Substitutions in a nanobody designed against a Bacillota cupin

The nanobody covers a surface of the cupin made of beta strands and the loops beside them, where aliphatic and aromatic side chains lie among polar and charged ones. The target, possibly one domain of a larger protein, has the sequence: MSIEPEVTIARKKDGLRLTSSNDVFVVEPLFQTHGSMEFYRGYIQPLGQYFSEAHQHGVIEYVTVMAGRLTVEVDGNTYHLDEHDSIRFRADRSHKYVNPSETLTILHFVISYNNR

The starting nanobody (VHH) has the sequence: QVQLVESGGGSVQAGGSLRLSCAASGYTFSIKAVGWFRQAPGKEREGVAALNIGDGNAYYADSVKGRFTVSLDNAKNTVYLQMNSLKPEDTALYYCAANTRSYKFPRLLYQLDYWGQGTQVTVSA

Folding the sequences together gives this model.
């Protein structure tokens, strides 16, 4: 069956949790559709760093800091985000997340694959 | 086309180790990620581990984190799943699967582009 219900709920207690090999980054898929968009909750350990290679052409990434702080490095530039700040960037290039603080950083990611 | 063939399954006592192999052939240049999945009788298929080829990032489900390790041998076009400290609940048919698109995070919840036939792992108490 390929038809999705009109309303879906991603319950925290039922969610899948994927942990990176170095334990620095944890991702919880909220909505991973077969379409053009994905939505995740992420956690970066204190002082942790996570490198991501370039994704497919036209991929756009939106990141909101739900708790803590985040530094994003992309295109040779560095962007510092405080709690509740958001950044939008083209993720078809390599990028890096850094938790610059000694507290946990909690993020929401929206990934758009809608490109030509 | 991409073809995937799993091997290395077998029977082992609880606490033992096995290493599964996922050998890729065909147009392997297009592979961007490889995932390992398992299905026990009467249960849904579940994702256990994944590897993004380009950046080497690996991810594990909670049920196997710390016991299983995924790795790549680029020269042999083979991805391995090292399974240590095996438990009876790890008994399942194990599949490797591959994506030809570069997604932000592993797609352990969705069907991937190519699938192997599976290799059986049986862990006795």
């Amino acid at each position: 069956m390929s038809i999705e219900p009109e309303v879906t709920i991603a319950r925290k207690k039922d969610g899948l949790r994927l942990t990176s090999s170095n334990d620095v980054f944890v991702v919880e898929p909220l909505f991973q559709t077969h379409g053009s968009m994905e939505f995740y909750r992420g956690y970066i350990q204190p002082l942790g760093q996570y490198f991501s290679e370039a994704h497919q052409h036209g991929v756009i990434e939106y990141v909101t800091v739900m708790a803590g702080r985040l530094t994003v490095e992309v295109d040779g530039n560095t962007y510092h985000l405080d709690e509740h700040d958001s950044i939008r960037f083209r993720a078809d290039r390599s990028h890096k997340y850094v938790n610059p603080s000694e507290t946990l950083t909690i993020l929401h990611f929206v990934i758009s694959y809608n490109n030509r | 086309q991409v073809q995937l063939v799993e091997s290395g399954g077998g029977s082992v006592q609880a606490g033992g180790s096995l290493r599964l192999s996922c050998a890729a052939s065909g147009y392997t240049f297009s592979i961007k990620a490889v995932g390992w999945f398992r299905q026990a009788p009467g249960k849904e298929r579940e994702g256990v581990a994944a590897l993004n080829i380009g950046d080497g990032n690996a991810y594990y489900a909670d049920s196997v984190k710390g016991r299983f390790t995924v790795s790549l041998d680029n020269a042999k076009n083979t991805v391995y799943l090292q399974m240590n400290s095996l438990k009876p609940e790890d008994t399942a048919l194990y599949y490797c699967a591959a994506n030809t698109r570069s997604y932000k995070f592993p797609r352990l919840l969705y069907q991937l582009d190519y699938w192997g036939q599976g290799t059986q792992v049986t862990v006795s108490a």

Residues are numbered sequentially along each chain, without an antibody numbering scheme. All structures are predictions, and every change in binding reflects a computational model's assessment of them, not a measurement.

At the start, the binder's CDR2 lies against target residues Tyr50, Phe51 and Glu53, while neighboring framework residues meet the target from Arg17 to Asp23. In CDR3, binder Lys104 forms a salt bridge with target Glu61, and binder Phe105 rests on target Phe25, Val27 and Tyr40. Each round is compared with the parent sequence, the best design up to that point.

Round 1 changes tyrosine 59 to asparagine in CDR2 and serine 102 to threonine in CDR3, and the variant ranks far lower. In the parent, Tyr59 lies on target Leu18, Ser20, Val27 and Tyr50, and Ser102 touches target His55. The variant cannot be placed reliably, so its contacts are unknown. Removing a ring from a largely nonpolar patch is a plausible cause, though the substitutions are not separated.

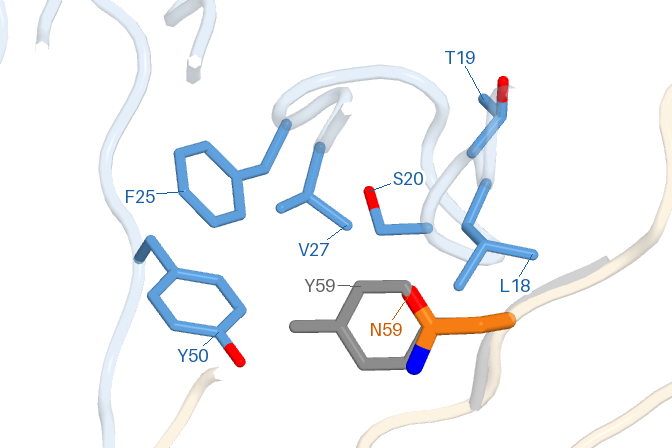
Tyrosine 59 to asparagine, laid onto the parent's pose near target Leu18, Val27 and Tyr50, with the old side chain gray, the new one orange and target residues blue. Here and below, any dashes link polar atoms that lie close in one sampled model; only those that persist from model to model count as bonds in the text.

In round 2, tyrosine 103 to leucine in CDR3 is predicted to bind more weakly. Both side chains contact target Tyr113, but leucine may be a poorer partner than another flat ring. New backbone hydrogen bonds from binder Ser102 to target Ala54 and Gln56 do not rescue the variant.

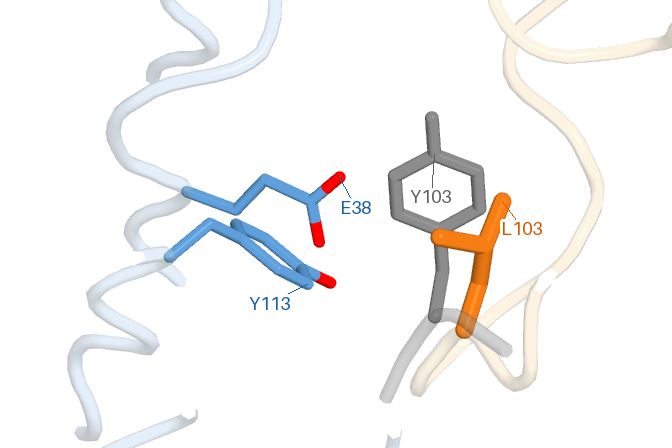
Tyrosine 103 to leucine, with target Glu38 and Tyr113.

Round 3, tyrosine 103 to valine, ranks lower too. Valine still reaches target Tyr113, while binder Tyr110 loses touch with target His34. Hydrophobic character alone thus seems insufficient at position 103.

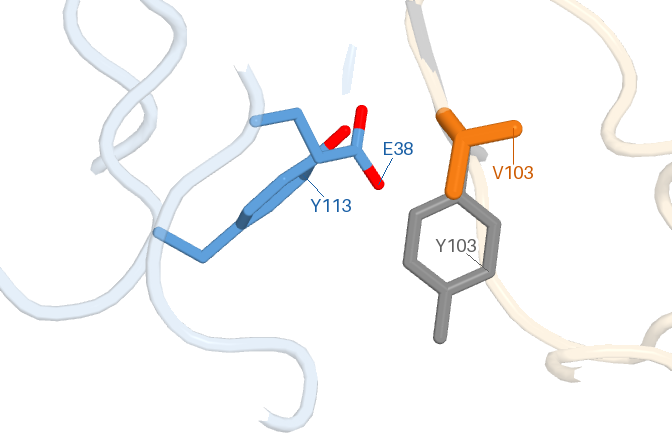
Tyrosine 103 to valine, beside target Glu38 and Tyr113.

Round 4 combines aspartate 55 to glycine in CDR2 with tyrosine 110 to serine in CDR3, and the modelled interaction gets weaker. Asp55 lies against target Phe51 and Glu53 and hydrogen bonds with the latter, whereas glycine only grazes Glu53. Tyr110 covers target Gln32, Thr33 and His34, where serine makes no lasting contact. Either truncation could be responsible.

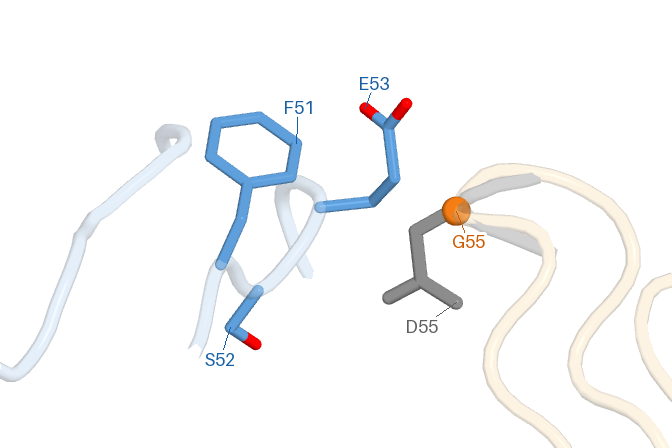
Aspartate 55 to glycine, with target Phe51, Ser52 and Glu53.

With serine 102 to tyrosine and tyrosine 110 to tryptophan, round 5 ranks lower. Tyr102 touches target His55 as serine does, finding no new partner for its bulk. Trp110 reaches target Pro29 and Gln32 but gives up Thr33, His34 and a hydrogen bond to the Gln32 backbone, which may explain part of the loss.

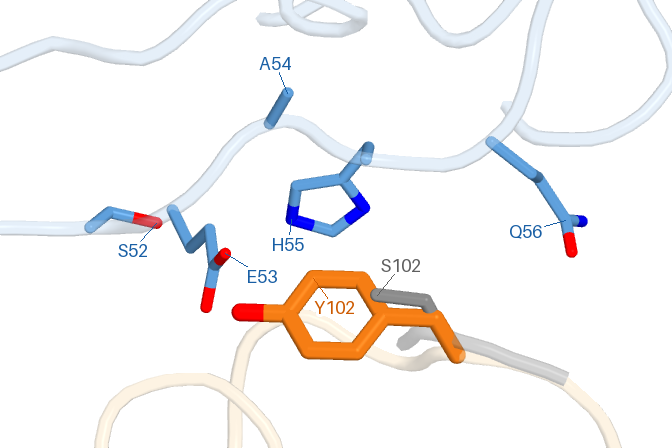
Serine 102 to tyrosine, along the target from Ser52 to Gln56.

Round 6 introduces glycine 54 to arginine in CDR2 and tyrosine 110 to glutamate, giving weaker predicted binding. Glycine hardly meets target Glu53, while arginine hydrogen bonds to the backbone of target Ala54. Glu110, however, keeps none of the tyrosine's contacts, and binder Asp55 slips off target Phe51. Replacement of Tyr110 is common to rounds 4 to 6, which implicates it without isolating it.

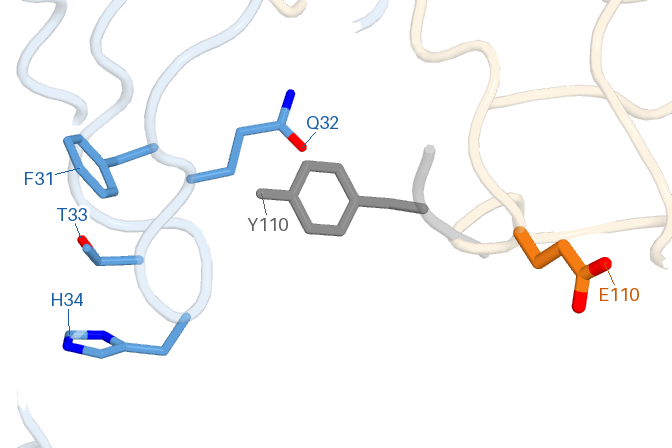
Tyrosine 110 to glutamate, with target Phe31, Gln32, Thr33 and His34.

Tyrosine 103 to glutamate, in round 7, weakens the modelled interaction. Contact with target Tyr113 persists, but the new carboxylate sits close to target Glu38, and binder Lys104 loses its backbone hydrogen bond to Tyr113. Charge repulsion probably adds to the cost of removing the ring.

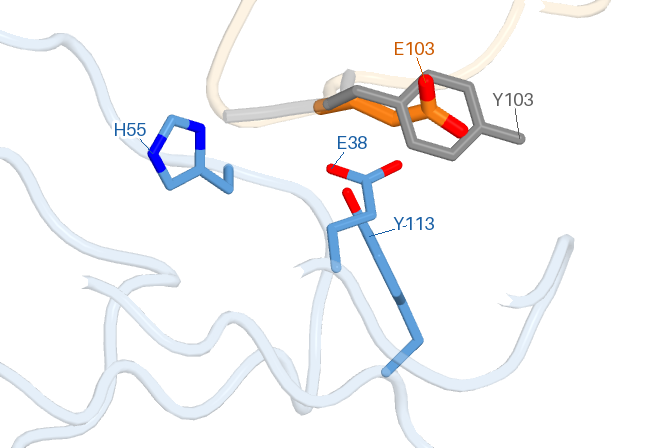
Tyrosine 103 to glutamate, among target Glu38, His55 and Tyr113.

In round 8, arginine 107 to phenylalanine in CDR3 is predicted to bind more tightly. Arginine forms a salt bridge with target Glu38, whereas phenylalanine settles on target Leu16 and Leu18, and binder Tyr110 takes up a hydrogen bond to Glu38. The exchange appears to bury nonpolar surface while leaving the acid with a polar partner. This variant becomes the parent sequence.

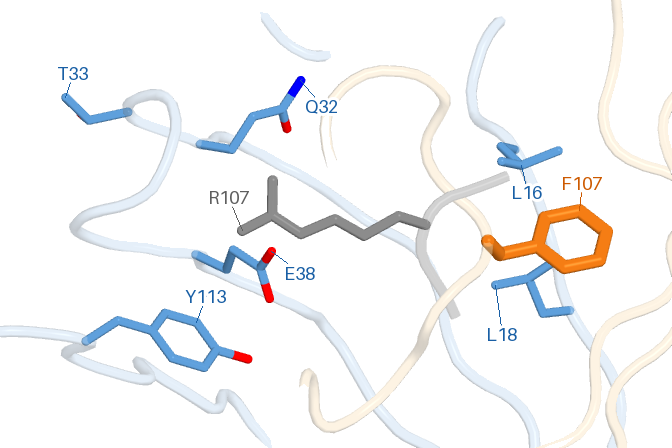
Arginine 107 to phenylalanine, with target Leu16, Leu18, Gln32 and Glu38.

Round 9 changes tyrosine 59 to phenylalanine, and the modelled interaction gets stronger. The hydrogen bond to target Tyr50 disappears with the hydroxyl, but the ring keeps its contacts with target Leu18, Ser20 and Tyr50 and adds Thr19, Phe25 and Val27. A wholly nonpolar ring seems to seat more fully in this patch. Phe59 joins Phe107 in the parent sequence.

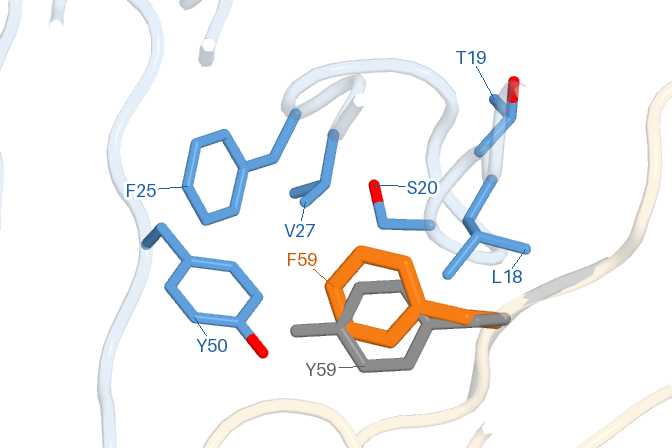
Tyrosine 59 to phenylalanine, among target Leu18, Phe25, Val27 and Tyr50.

Round 10 pairs phenylalanine 59 to tryptophan with phenylalanine 105 to asparagine and ranks far lower. Trp59 retains the same partners and hydrogen bonds to target Tyr50. Asn105 keeps target Tyr40 but leaves Phe25 and Val27, and the adjacent binder Lys104 loses its hydrogen bond to target His95 and its packing against Tyr97. The contacts point to position 105, although crowding by tryptophan cannot be excluded.

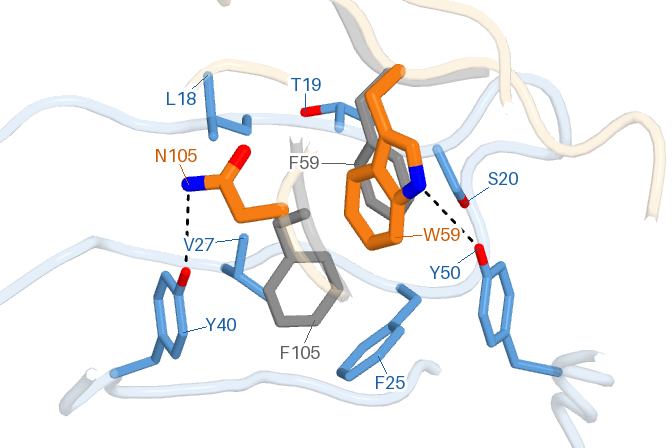
Phenylalanine 59 to tryptophan and phenylalanine 105 to asparagine, with target Leu18, Phe25, Val27, Tyr40 and Tyr50.

Glycine 54 to leucine and glutamine 111 to arginine, tested together in round 11, give weaker predicted binding. Leu54 leans on target Glu53, and in CDR3 Arg111 turns the glutamine's hydrogen bond to target Glu38 into a salt bridge. Meanwhile binder Lys104 stops packing against target Glu61, and binder Phe107 leaves target Leu16. These losses may outweigh the new ion pair.

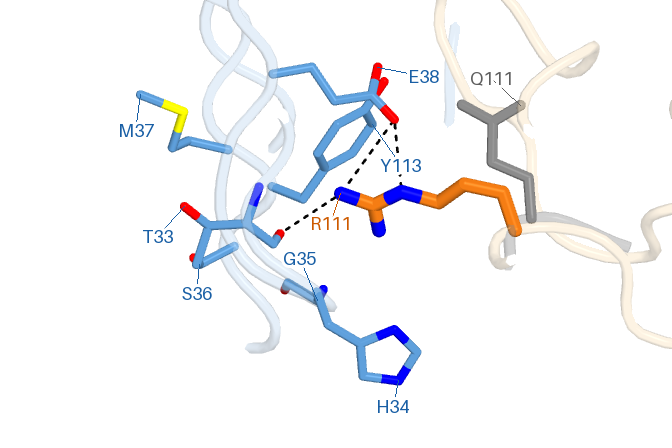
Glutamine 111 to arginine, near target Gly35, Glu38 and Tyr113.

Round 12, tyrosine 103 to glycine, ranks lower. Glycine abandons target Tyr113 and only brushes target His55, and binder Tyr110 loses its hydrogen bond to target Glu38. Besides leaving a gap, glycine may make the loop more flexible.

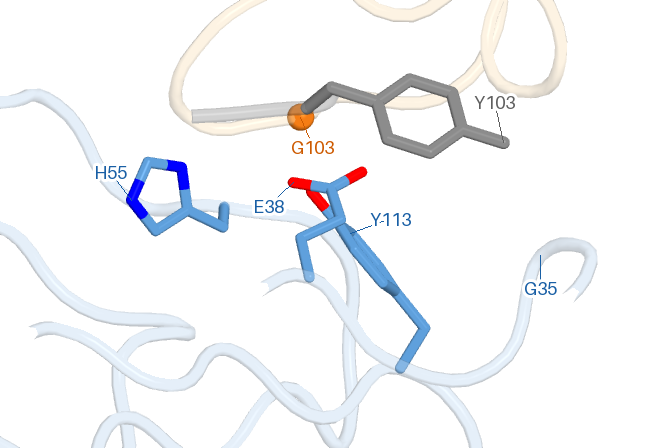
Tyrosine 103 to glycine, with target Gly35, Glu38, His55 and Tyr113.

In round 13, phenylalanine 107 to arginine and leucine 112 to proline make the modelled interaction far weaker. Arg107 recovers its salt bridge with target Glu38 at the expense of target Leu16 and Leu18, and binder Gln111 loses its bond to Glu38. Undoing round 8 probably accounts for some of the drop. Neither residue at 112 holds a steady contact, but proline could distort the CDR3 backbone.

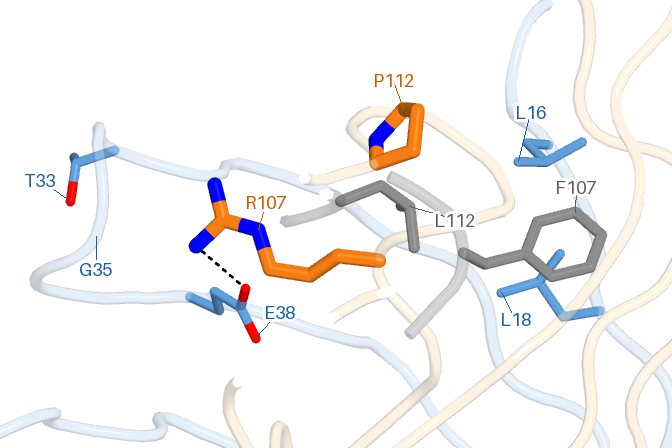
Phenylalanine 107 to arginine and leucine 112 to proline, with target Leu16, Leu18 and Glu38.

Round 14 makes arginine 101 to tyrosine and serine 102 to threonine, leaving the ranking essentially unchanged. Arg101 only skims target Gln56, while Tyr101 lies against Gln56 and target Tyr113. Thr102 stays on target His55 and both touches and hydrogen bonds to Gln56. The parent is retained, but tolerance of threonine here suggests that Asn59 was the main problem in round 1.

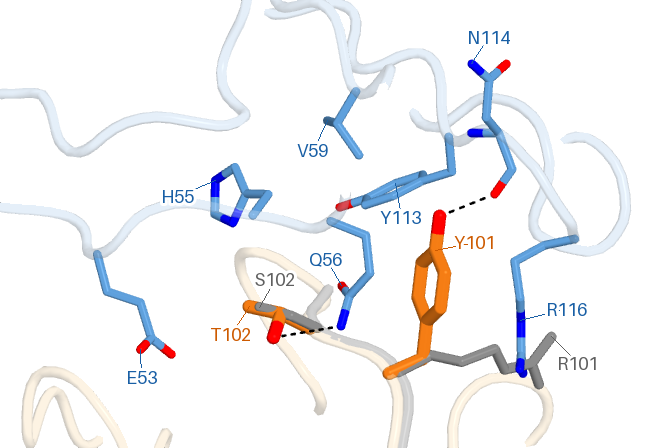
Arginine 101 to tyrosine and serine 102 to threonine, near target His55, Gln56 and Tyr113.

Serine 102 to asparagine with tyrosine 103 to arginine, in round 15, is predicted to bind about as well as the parent, which stays in place. Asn102 adds a hydrogen bond to the backbone of target Ala54. Arg103 keeps contact with target Tyr113, bonds to the backbone of target Gly35 and pairs with target Glu38. Its flat, positive guanidinium group may stand in for the ring, though Asn102 could be compensating for a loss.

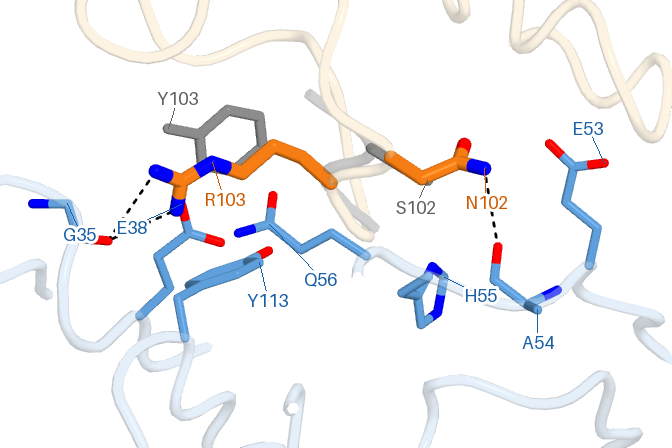
Serine 102 to asparagine and tyrosine 103 to arginine, with target Gly35, Glu38, Ala54 and Tyr113.

Round 16 changes phenylalanine 105 to tryptophan, with little effect on the modelled interaction. The indole keeps target Phe25, Val27 and Tyr40, hydrogen bonds to target Tyr50 and reaches target Phe109, which binder Lys104 ceases to touch. The site apparently accepts a larger ring without rewarding it, and Phe105 is kept.

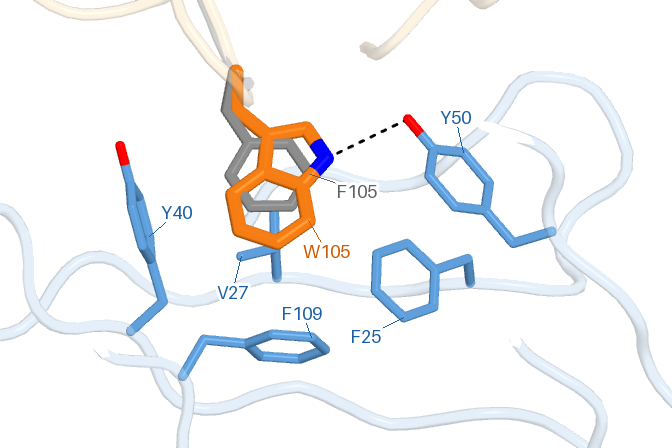
Phenylalanine 105 to tryptophan, among target Phe25, Val27, Tyr40, Tyr50 and Phe109.

In round 17, aspartate 55 to asparagine ranks level with the parent and is not adopted. Aspartate hydrogen bonds to the backbone of target Glu53, whereas asparagine bonds to the Glu53 side chain and the backbone of target Phe51. Both lie against Phe51, so the negative charge seems dispensable.

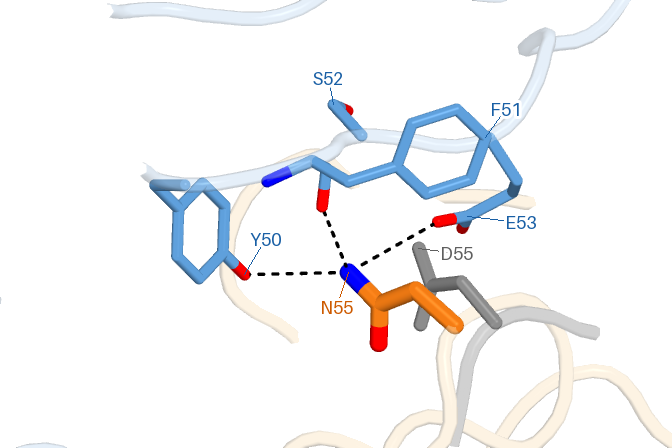
Aspartate 55 to asparagine, along the target from Tyr50 to Glu53.

Round 18 combines glycine 54 to arginine with leucine 112 to phenylalanine, and the variant is predicted to bind more tightly. Arg54 rests on target Glu53, which glycine scarcely reaches, and hydrogen bonds to the backbone of target Ala54. Phe112, like leucine, makes no persistent target contact, so any contribution is presumably indirect. Neither can be credited alone, and Arg54 also appears in the lower-ranked variant of round 6, alongside Glu110. Both substitutions are carried forward.

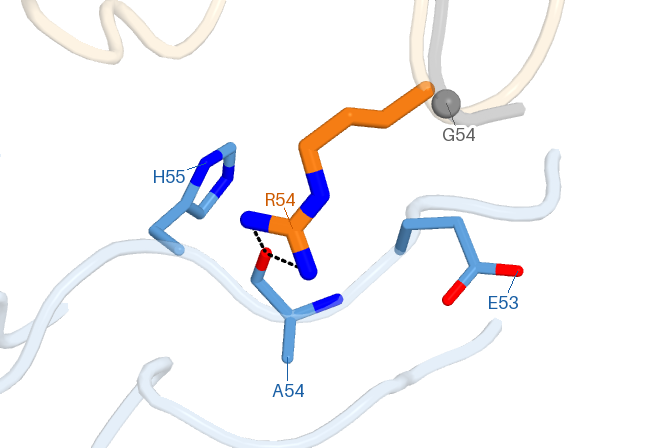
Glycine 54 to arginine, with target Glu53, Ala54 and His55.

This variant is the best design overall. It carries Arg54, Phe59, Phe107 and Phe112, ranks far higher than the start and has a confidently predicted interface. Its sequence is: QVQLVESGGGSVQAGGSLRLSCAASGYTFSIKAVGWFRQAPGKEREGVAALNIRDGNAFYADSVKGRFTVSLDNAKNTVYLQMNSLKPEDTALYYCAANTRSYKFPFLLYQFDYWGQGTQVTVSA

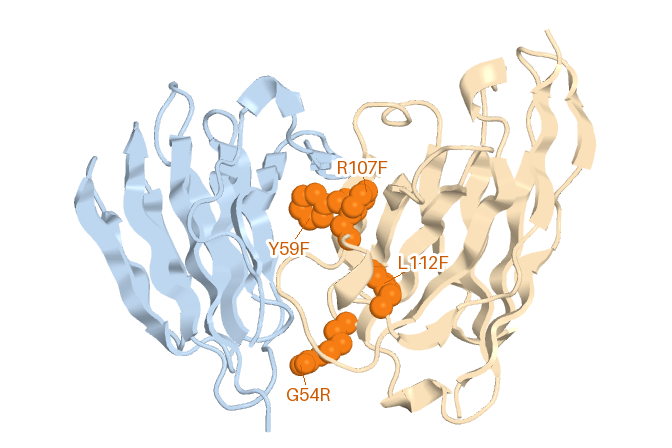
The final complex, with the target pale blue, the binder pale orange and side chains that differ from the start as orange spheres.

Against this target, the predictions favor aromatic cover of the nonpolar patch formed by Leu18, Phe25, Val27, Tyr40 and Tyr50. Phenylalanine is preferred to tyrosine at binder position 59 and to arginine at 107, and position 105 accepts phenylalanine or tryptophan. Binder Tyr103 is favored against target Tyr113, with arginine a possible alternative alongside Asn102. Binder Tyr110 appears worth keeping against target Gln32, and together with Gln111 it supplies hydrogen bonds to target Glu38.

Binder Lys104 ties together target Glu61, His95, Tyr97 and Tyr113 and looks central, although it is never substituted. The same caution applies to the hydrogen bonds from binder Asn57, Ala58 and Tyr60, and to the salt bridges from binder Asp62 and Lys65 to target Arg17 and Asp23. Nearer the edge, binder position 55 takes aspartate or asparagine, 101 and 102 tolerate some variation, and Arg54 is favored in combination with Phe112.

The predictions argue against aliphatic residues, glycine or glutamate at 103 and, less directly, against small polar residues at 59 or 105, replacement of Tyr110 and proline at 112. They also discourage seeking a salt bridge to target Glu38 at the cost of nonpolar packing.